# Designing a minibinder against a Streptomyces family I36 peptidase inhibitor protein

The target was a peptidase inhibitor family I36 protein from Streptomyces; the sequence used may be one domain of it.

Target sequence: MRSARLMTAAIATATLGVLVSTGAAQAQPSAGHGLLASYQGKTIDLSKDWQGAHTCAVFTQDDIRCYSSAAAGEKASGYQRSADTVALAAAEVGAAAVPACANDWLCLYQYKKGEGKRLIFKDEHWQNLDDYGFDNKTSSWRNRQGSGDTGKLAQYENGSSSGWNIKLSAKGYVSDMGSKDNQASSVHG

The site on the target combined a helical stretch from Ala83 to Val93 with the loop after it, through Gly94, Ala95 and Val98. Beside these lay loop residues Asn103 and Asp104, and a polar edge formed by Arg144, Ser147 and Lys171. The site therefore offered small hydrophobic side chains in one part and charged or polar groups in another.

The binder was a 66-residue minibinder.

Starting binder sequence: SQQELENLLETKNFVVMYFNEQIDEVKKAGSGADAKARIADLRRQLAGYKRKYDRKIREVRERMAQ

The predicted pose of the binder on its target:
Amino acid sequence: MRSARLMTAAIATATLGVLVSTGAAQAQPSAGHGLLASYQGKTIDLSKDWQGAHTCAVFTQDDIRCYSSAAAGEKASGYQRSADTVALAAAEVGAAAVPACANDWLCLYQYKKGEGKRLIFKDEHWQNLDDYGFDNKTSSWRNRQGSGDTGKLAQYENGSSSGWNIKLSAKGYVSDMGSKDNQASSVHG
Amino acid sequence: SQQELENLLETKNFVVMYFNEQIDEVKKAGSGADAKARIADLRRQLAGYKRKYDRKIREVRERMAQ
Repeated sequence: MRSARLMTAAIATATLGVLVSTGAAQAQPSAGHGLLASYQGKTIDLSKDWQGAHTCAVFTQDDIRCYSSAAAGEKASGYQRSADTVALAAAEVGAAAVPACANDWLCLYQYKKGEGKRLIFKDEHWQNLDDYGFDNKTSSWRNRQGSGDTGKLAQYENGSSSGWNIKLSAKGYVSDMGSKDNQASSVHG
Repeated sequence: SQQELENLLETKNFVVMYFNEQIDEVKKAGSGADAKARIADLRRQLAGYKRKYDRKIREVRERMAQ
């Protein structure tokens, strides 16, 4: 958790242009509507209304599945508490709970400390959060992708360097984005 | 496995950070004998957890070397 609340490290990495966003980094929604997800046997447009879904899991932009509860989303992404040694250690030492995030996923949370709606990604390219109805809504995050994969959040769409851009350290967790709260508009998993 | 090792290293780092934060909070709240005793206790707990995770990390590394 090396200063997991450390937004300044994200500022120091404002050189996002040198990152893995080359070649295939763009989100691919059609103009005029957001990304479509399956939820309770229906197709929903995430940019308009999650229809009561709690967690939406992006396997690919063509395979987005939403769930009515945190537990259902955790099961769908393969979360196993017994393998989440950080969360187990937090409970053991009496620290604040660490929110669930399945191995190999990047998890964005609507509120601080992993509370609220969850938008979770397995896909590894730049994606615009307004296509998911999650623009300016991220207050905390947890990244359980491997050590070679650093997630990113950017203030503006498409990983733009015209605003802040931060790295989401592999295996990192930030319970409160502080001065960048509710400002992220794109993510790279 | 490498993933298991990475998870244990991150978990050890989490625990170290947590106890260092607790120690810092005690220092900010006071500097008398009670604060010193609390810091000593936090340091003893931290040392115990470090040994626990170092043992687990060693065990994983040994399995990976087979």

Its first helix supplied most of the interface. Phe14 lay against target Val86, Ala89, Ala90, Ala95 and Val98, while Tyr18 and Phe19 covered Val93. Thr11 hydrogen-bonded to Thr85, and Gln3, Glu6 and Asn7 reached Asn103, Ser147 and Lys171. From the second helix, Tyr49 met Glu92 and Val93, and Lys52 formed a salt bridge with Glu92.

Structures and binding changes alike were computed by modelling, not measured. In each trial, "the parent" means the best design up to that point.

## 1. Trial 1: positions 10 and 60

The substitutions were glutamate 10 to tryptophan and valine 60 to leucine. The double mutant was classified as affinity-enhancing by prediction, and it became the new parent. Glu10 had rested on target Lys171; Trp10 spread over Arg144, Ala170 and Lys171. Residue 60 had no steady target contact before or after, and Asn7 lost its hydrogen bond to Lys171. The broader aromatic surface may have helped, but the two substitutions were not separated here.

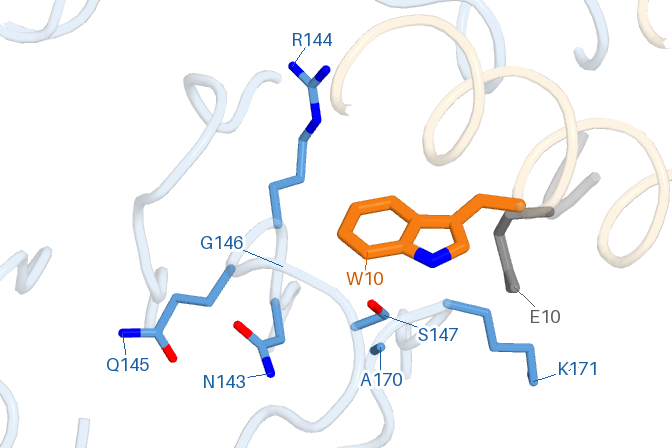
Glutamate 10 to tryptophan, with the old side chain in gray, the new one in orange and target residues, including Arg144, Ala170 and Lys171, in blue. Each close-up shows one of several predicted models, with close polar atoms joined by dashes; only those that persist from model to model count as bonds in the text.

## 2. Trial 2: position 49

Binding was evaluated for tyrosine 49 to phenylalanine, which was predicted to hurt it badly. The parent was kept. Tyr49, on the second helix, had packed against target Glu92 and Val93. Phe49 had no reliably modelled position, so its contacts could not be compared. The exchange removed only a hydroxyl, and losing that polar group beside charged Glu92 may have mattered, although no hydrogen bond had been seen there.

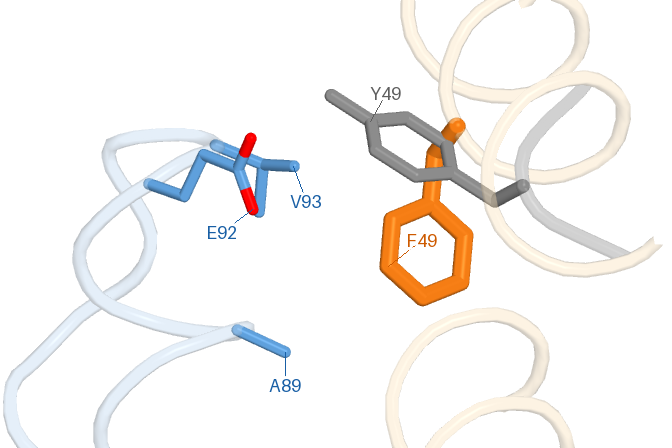
Tyrosine 49 to phenylalanine, near target Ala89, Glu92 and Val93.

## 3. Trial 3: position 11

Predicted binding was examined for threonine 11 to isoleucine, and the result was a large loss relative to the parent, which stayed in place. Thr11 had hydrogen-bonded to target Thr85 and to the backbone of Val86, while also packing on both residues. The model did not place Ile11 with confidence. Isoleucine is similar in shape but has no hydroxyl, so the loss of hydrogen bonding is a plausible cause.

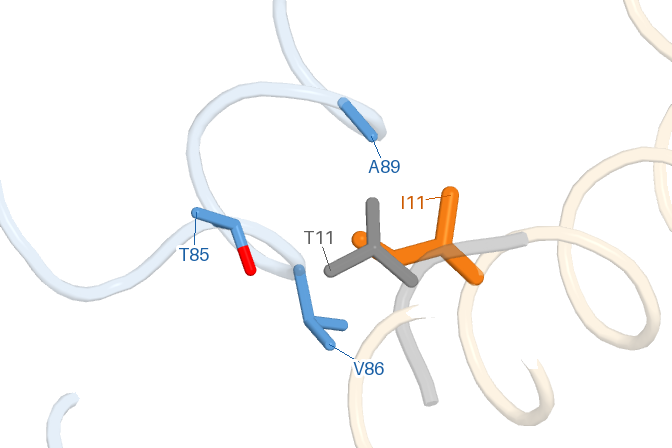
Threonine 11 to isoleucine, near target Thr85, Val86 and Ala89.

## 4. Trial 4: position 3

Glutamine 3 to asparagine yielded a binder predicted to grip the target more firmly than the parent, and it was carried forward. In the parent, Gln3 had hydrogen-bonded to target Asn103 and Asp104. Asn3 kept the bond to Asn103 and made another to Lys171 in place of the one to Asp104. Thr11 lost its hydrogen bond to the backbone of Val86. The shorter amide may simply have suited this polar corner better.

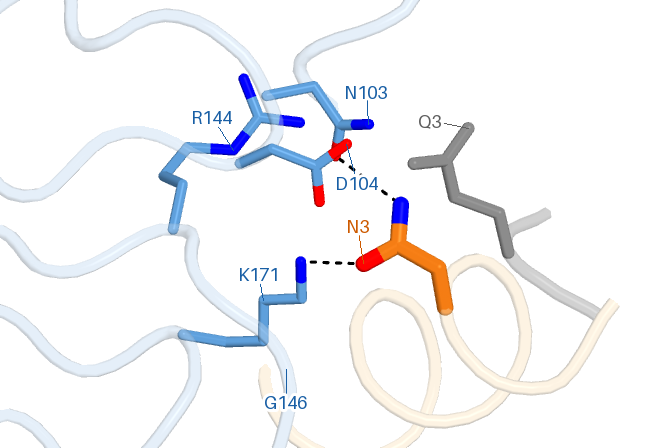
Glutamine 3 to asparagine, near target Asn103, Asp104, Arg144, Gly146 and Lys171.

## 5. Trial 5: position 10 again

The variant with tryptophan 10 returned to glutamate was predicted to bind the target about as well as the parent, which was retained. Trp10 had packed on target Lys171 and Gly172 and hydrogen-bonded to the backbone of Lys171. Glu10 instead touched Val86 and Lys171, and Thr11 regained its bond to the backbone of Val86. A negative charge close to Lys171 may have offset the smaller surface.

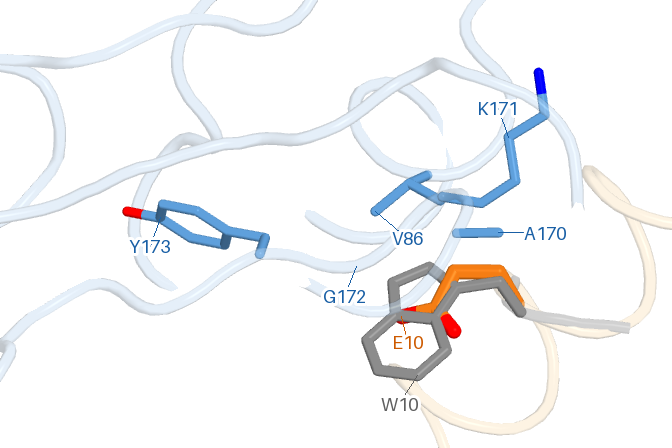
Tryptophan 10 to glutamate, near target Val86, Ala170, Lys171, Gly172 and Tyr173.

## 6. Trial 6: position 18

With tyrosine 18 changed to alanine, the interface was predicted to bind far worse, and the parent was unchanged. Tyr18 had covered target Val93 and Ala95, where the helix runs into its loop. Ala18 made only slight contact with Ala95 and none with Val93. The likely reason is size: a methyl group cannot fill the space of an aromatic ring.

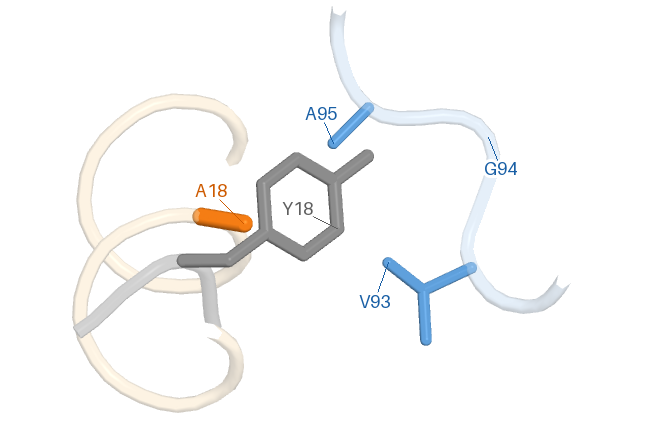
Tyrosine 18 to alanine, near target Val93, Gly94 and Ala95.

## 7. Trial 7: position 3 again

Asparagine 3 to serine was classified as affinity-neutral by prediction, so the parent carried on. Asn3 had hydrogen-bonded to both target Asn103 and Lys171; Ser3 kept only the bond to Lys171. Elsewhere, Trp10 gained contact with Val86. Serine is small but still polar, which may be why the change was tolerated.

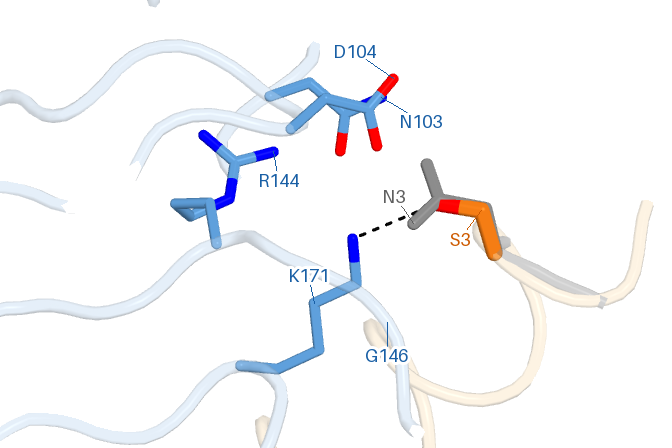
Asparagine 3 to serine, near target Asn103, Asp104, Arg144, Gly146 and Lys171.

## 8. Trial 8: position 14

Binding was evaluated for phenylalanine 14 to methionine, which was predicted to harm it severely. The parent remained in use. Phe14 had sat among target Val86, Ala90, Ala95 and Val98, bridging the helix and the following loop. Met14 lay against Val86, Ala89 and Ala90 but lost both loop residues. Both side chains are hydrophobic, so the lost loop contacts and the missing aromatic ring are the more likely causes.

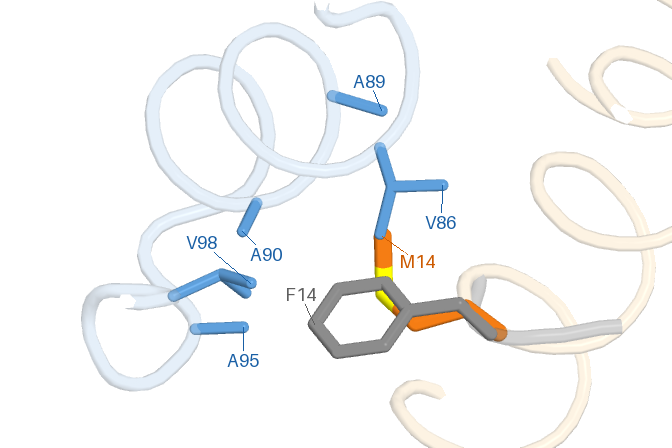
Phenylalanine 14 to methionine, near target Val86, Ala89, Ala90, Ala95 and Val98.

## 9. Trial 9: position 11, acidic

Threonine 11 to glutamate was examined next, and the prediction was a large loss relative to the parent, which was kept. Glu11 still packed on target Thr85 and Val86 but no longer hydrogen-bonded to Thr85. Nearby, Asn3 lost its bond to Asn103, and Glu6 lost its bond to the backbone of Ser147 and its packing on Lys171. A longer, charged side chain probably fitted poorly where a small, neutral one had been.

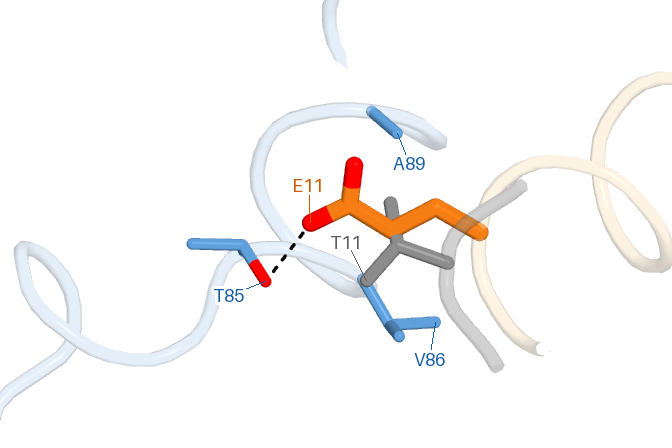
Threonine 11 to glutamate, near target Thr85, Val86 and Ala89.

## 10. Trial 10: positions 7 and 11

Asparagine 7 to aspartate and threonine 11 to methionine together yielded a binder predicted to grip the target far less firmly than the parent, which was not replaced. Asp7 formed a salt bridge with target Lys171, where Asn7 had only packed, and also touched Thr85. Met11 packed on Thr85 and Ala89 but lost the hydrogen bond to Thr85. Tyr53 gained a bond to Glu92, while Asn3 lost its bonds to Asn103 and Lys171, and Glu6 lost its bond to the backbone of Ser147. The pair cannot be untangled from this trial.

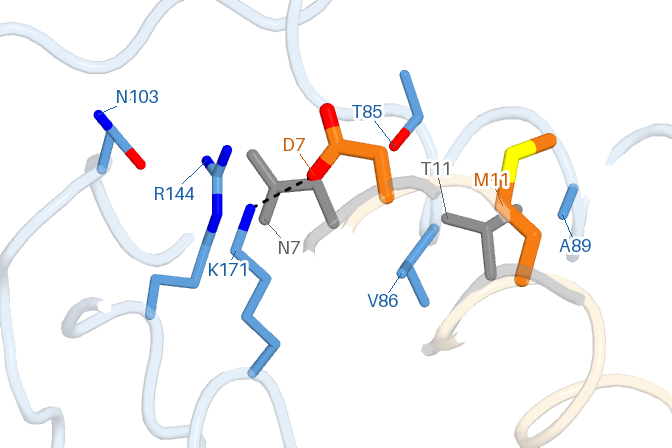
Asparagine 7 to aspartate and threonine 11 to methionine, near target Thr85, Val86, Ala89, Asn103, Arg144 and Lys171.

## 11. Trial 11: position 11, amide

The threonine 11 to asparagine variant was predicted to bind the target far less avidly than the parent, which therefore stood. Asn11 kept the hydrogen bond to target Thr85 and the packing on Thr85 and Val86, and even added a bond to the backbone of Val86. Its own contacts do not explain the result. Asn3 lost its bond to Asn103 and Asn7 its packing on Lys171, which may be part of the cost.

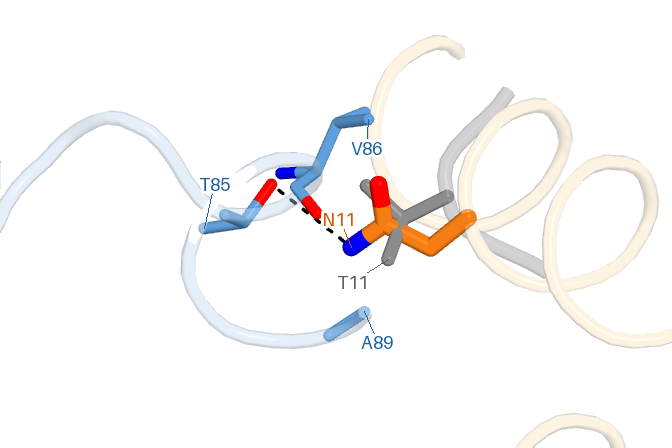
Threonine 11 to asparagine, near target Thr85, Val86 and Ala89.

## 12. Trial 12: position 14, larger ring

With phenylalanine 14 changed to tryptophan, the interface was predicted to bind worse, and the parent was left as it was. Trp14 touched target Val86, Ala89, Ala90, Val93 and Ala95, more residues than Phe14, but not Val98. Thr11 gained a bond to the backbone of Val86, and Glu6 lost its packing on Lys171. The larger ring may have been too bulky for the space that phenylalanine filled.

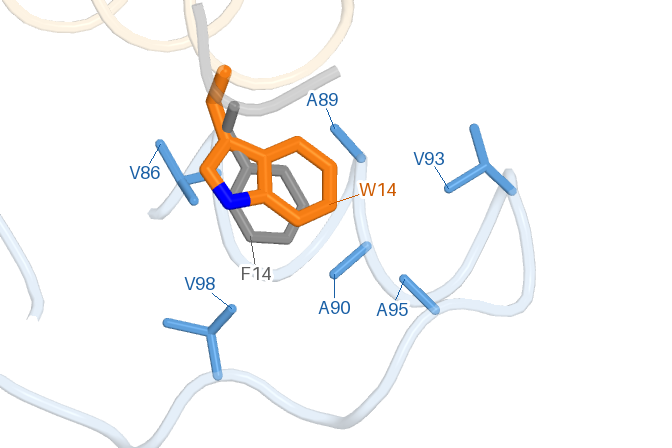
Phenylalanine 14 to tryptophan, near target Val86, Ala89, Ala90, Val93, Ala95 and Val98.

## 13. Trial 13: positions 18 and 49

Tyrosine 18 to phenylalanine combined with tyrosine 49 to glycine was classified as strongly affinity-reducing by prediction, so the parent was retained. Phe18 kept the packing on target Val93 and Ala95. Gly49 had no steady target contact, whereas Tyr49 had covered Glu92 and Val93. The missing side chain at 49 is the more visible loss, though the trial did not test either substitution alone.

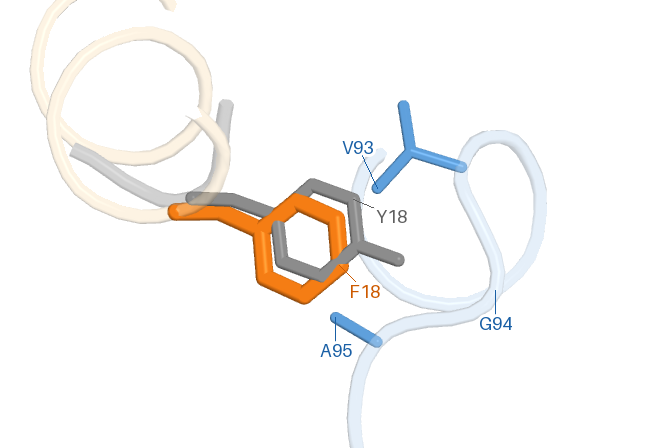
Tyrosine 18 to phenylalanine, near target Val93, Gly94 and Ala95.

## 14. Trial 14: positions 18 and 52

Binding was evaluated for tyrosine 18 to glycine with lysine 52 to histidine, a pair predicted to hurt it greatly. The parent did not change. Tyr18 had packed on target Val93 and Ala95, and Lys52 had formed a salt bridge with Glu92. Neither new residue was placed reliably, so no new contacts can be described. Removing the ring at 18 is a plausible cause, but the share of each substitution is unknown.

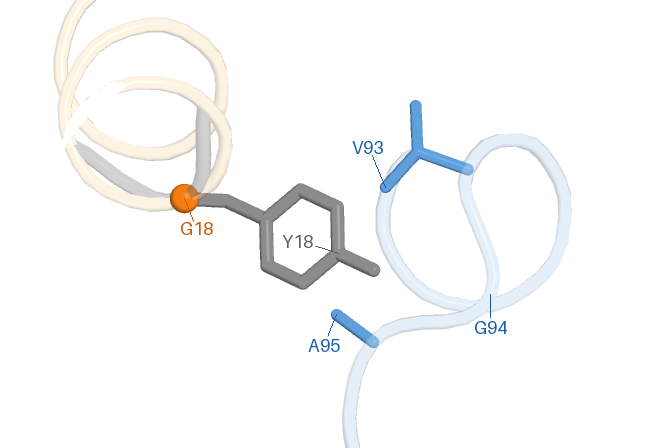
Tyrosine 18 to glycine, with the variant laid onto the earlier design's pose, near target Val93, Gly94 and Ala95.

## 15. Trial 15: position 7

Predicted binding was examined for asparagine 7 to glutamate, and the result was a gain over the parent; the variant took its place. Asn7 had only packed on target Lys171. Glu7 kept that packing and added a salt bridge with Arg144, despite sitting near the like-charged Asp84. Asn3 gained a hydrogen bond to Asp104 and Trp10 a contact with Val86, while Glu6 lost its packing on Lys171. The new charge pairing probably outweighed the repulsion.

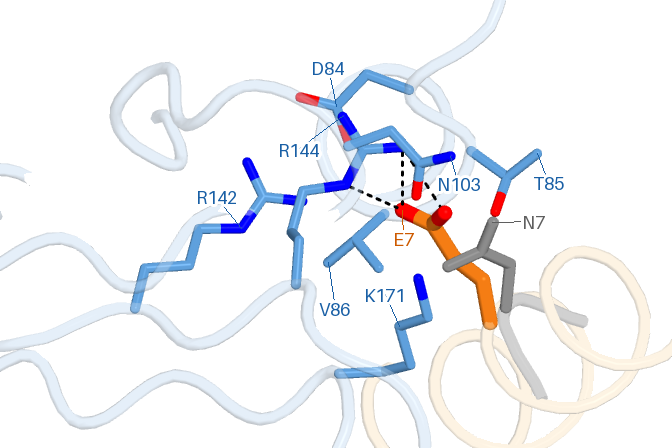
Asparagine 7 to glutamate, near target Asp84, Thr85, Val86, Asn103, Arg142, Arg144 and Lys171.

## 16. Trial 16: position 10, amide

Tryptophan 10 to glutamine yielded a binder predicted to grip the target just as firmly as the parent, which was kept. Trp10 had spread over target Val86, Lys171, Gly172 and Tyr173; Gln10 retained only Lys171. Thr11 gained a bond to the backbone of Val86. Much of the tryptophan's contact area thus appeared dispensable.

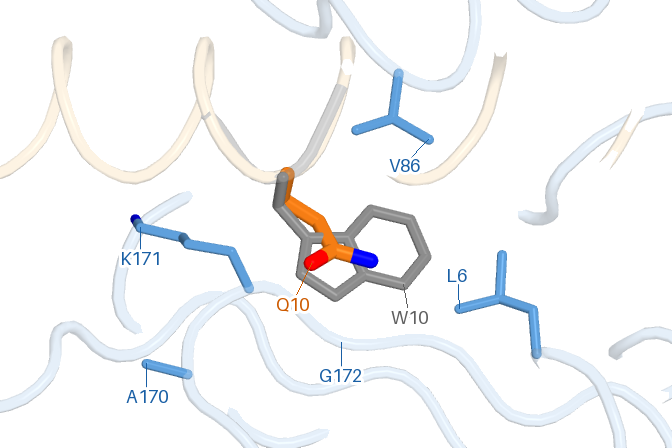
Tryptophan 10 to glutamine, with the old binder laid onto the new pose, near target Leu6, Val86, Ala170, Lys171 and Gly172.

## 17. Trial 17: position 53

The tyrosine 53 to tryptophan variant was predicted to bind the target about as well as the parent, which stayed. Tyr53, on the second helix, had made only marginal contact with target Ala89 and Glu92. Trp53 packed on Thr85 instead. One modest contact replaced another, which may be why little changed.

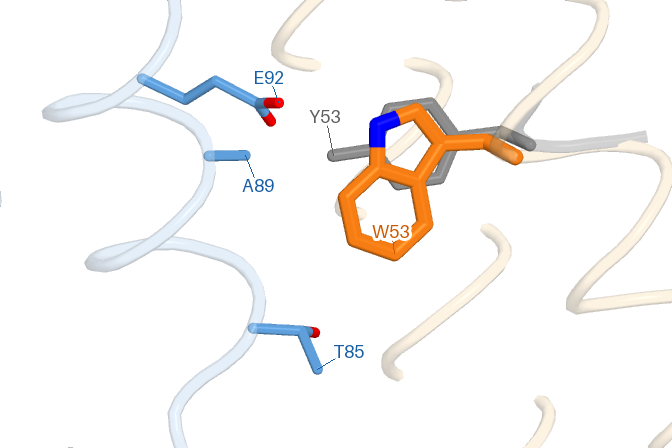
Tyrosine 53 to tryptophan, near target Thr85, Ala89 and Glu92.

## 18. Trial 18: positions 49 and 52

With tyrosine 49 changed to histidine and lysine 52 to serine, the interface was predicted to bind no differently, and the parent was kept. His49 made only faint contact with target Glu92 and Val93, and Ser52 had no steady contact, so the salt bridge to Glu92 was gone. The contacts alone would have suggested a loss and do not explain the parity.

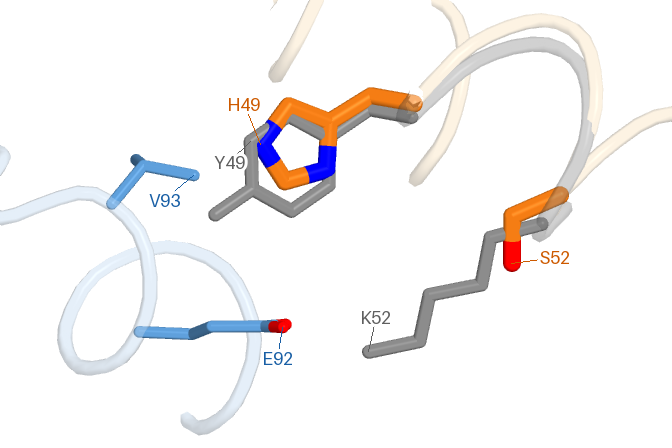
Tyrosine 49 to histidine and lysine 52 to serine, near target Glu92 and Val93.

## Final design

The overall best was the design from trial 15, carrying Asn3, Glu7, Trp10 and Leu60. Its binding was predicted to be far better than that of the starting design, with a confidently modelled interface.

Final binder sequence: SQNELEELLWTKNFVVMYFNEQIDEVKKAGSGADAKARIADLRRQLAGYKRKYDRKIRELRERMAQ

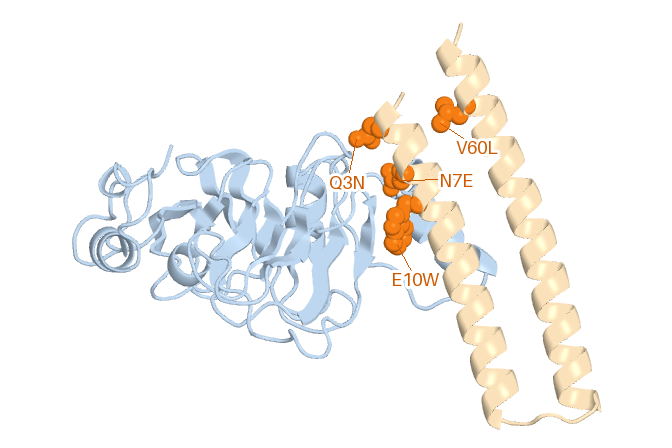
The whole final complex, with the target in pale blue, the binder in pale orange and the side chains that differ from the start as orange spheres.

## What this target wants from a binder

The predictions favor a first helix that is aromatic where it meets the target's small hydrophobic residues and polar where it meets Asn103, Arg144 and Lys171. At position 14, phenylalanine was best: methionine and tryptophan both lost Val98 and both were predicted to be worse. At 18, a large aromatic is favored and alanine is to be avoided; phenylalanine kept the contacts but was never tested alone.

Position 11 is best left as threonine. Isoleucine, glutamate and asparagine all fared far worse, as did methionine alongside Asp7. Keeping the hydrogen bond to Thr85 was not enough to rescue asparagine.

At position 3, a short polar side chain is favored, with asparagine ahead of glutamine and serine level with asparagine. At 7, glutamate is favored for its reach to Arg144; aspartate appeared only in a failed pair. Position 10 is permissive: glutamate and glutamine matched tryptophan in later parents, so the first gain cannot be firmly credited to the tryptophan.

On the second helix, the evidence is mixed. Phenylalanine at 49 was predicted to be very costly, yet histidine there, paired with serine at 52, was tolerated. The salt bridge from Lys52 to Glu92 therefore looks useful at most, not essential, and position 53 looks open to another aromatic.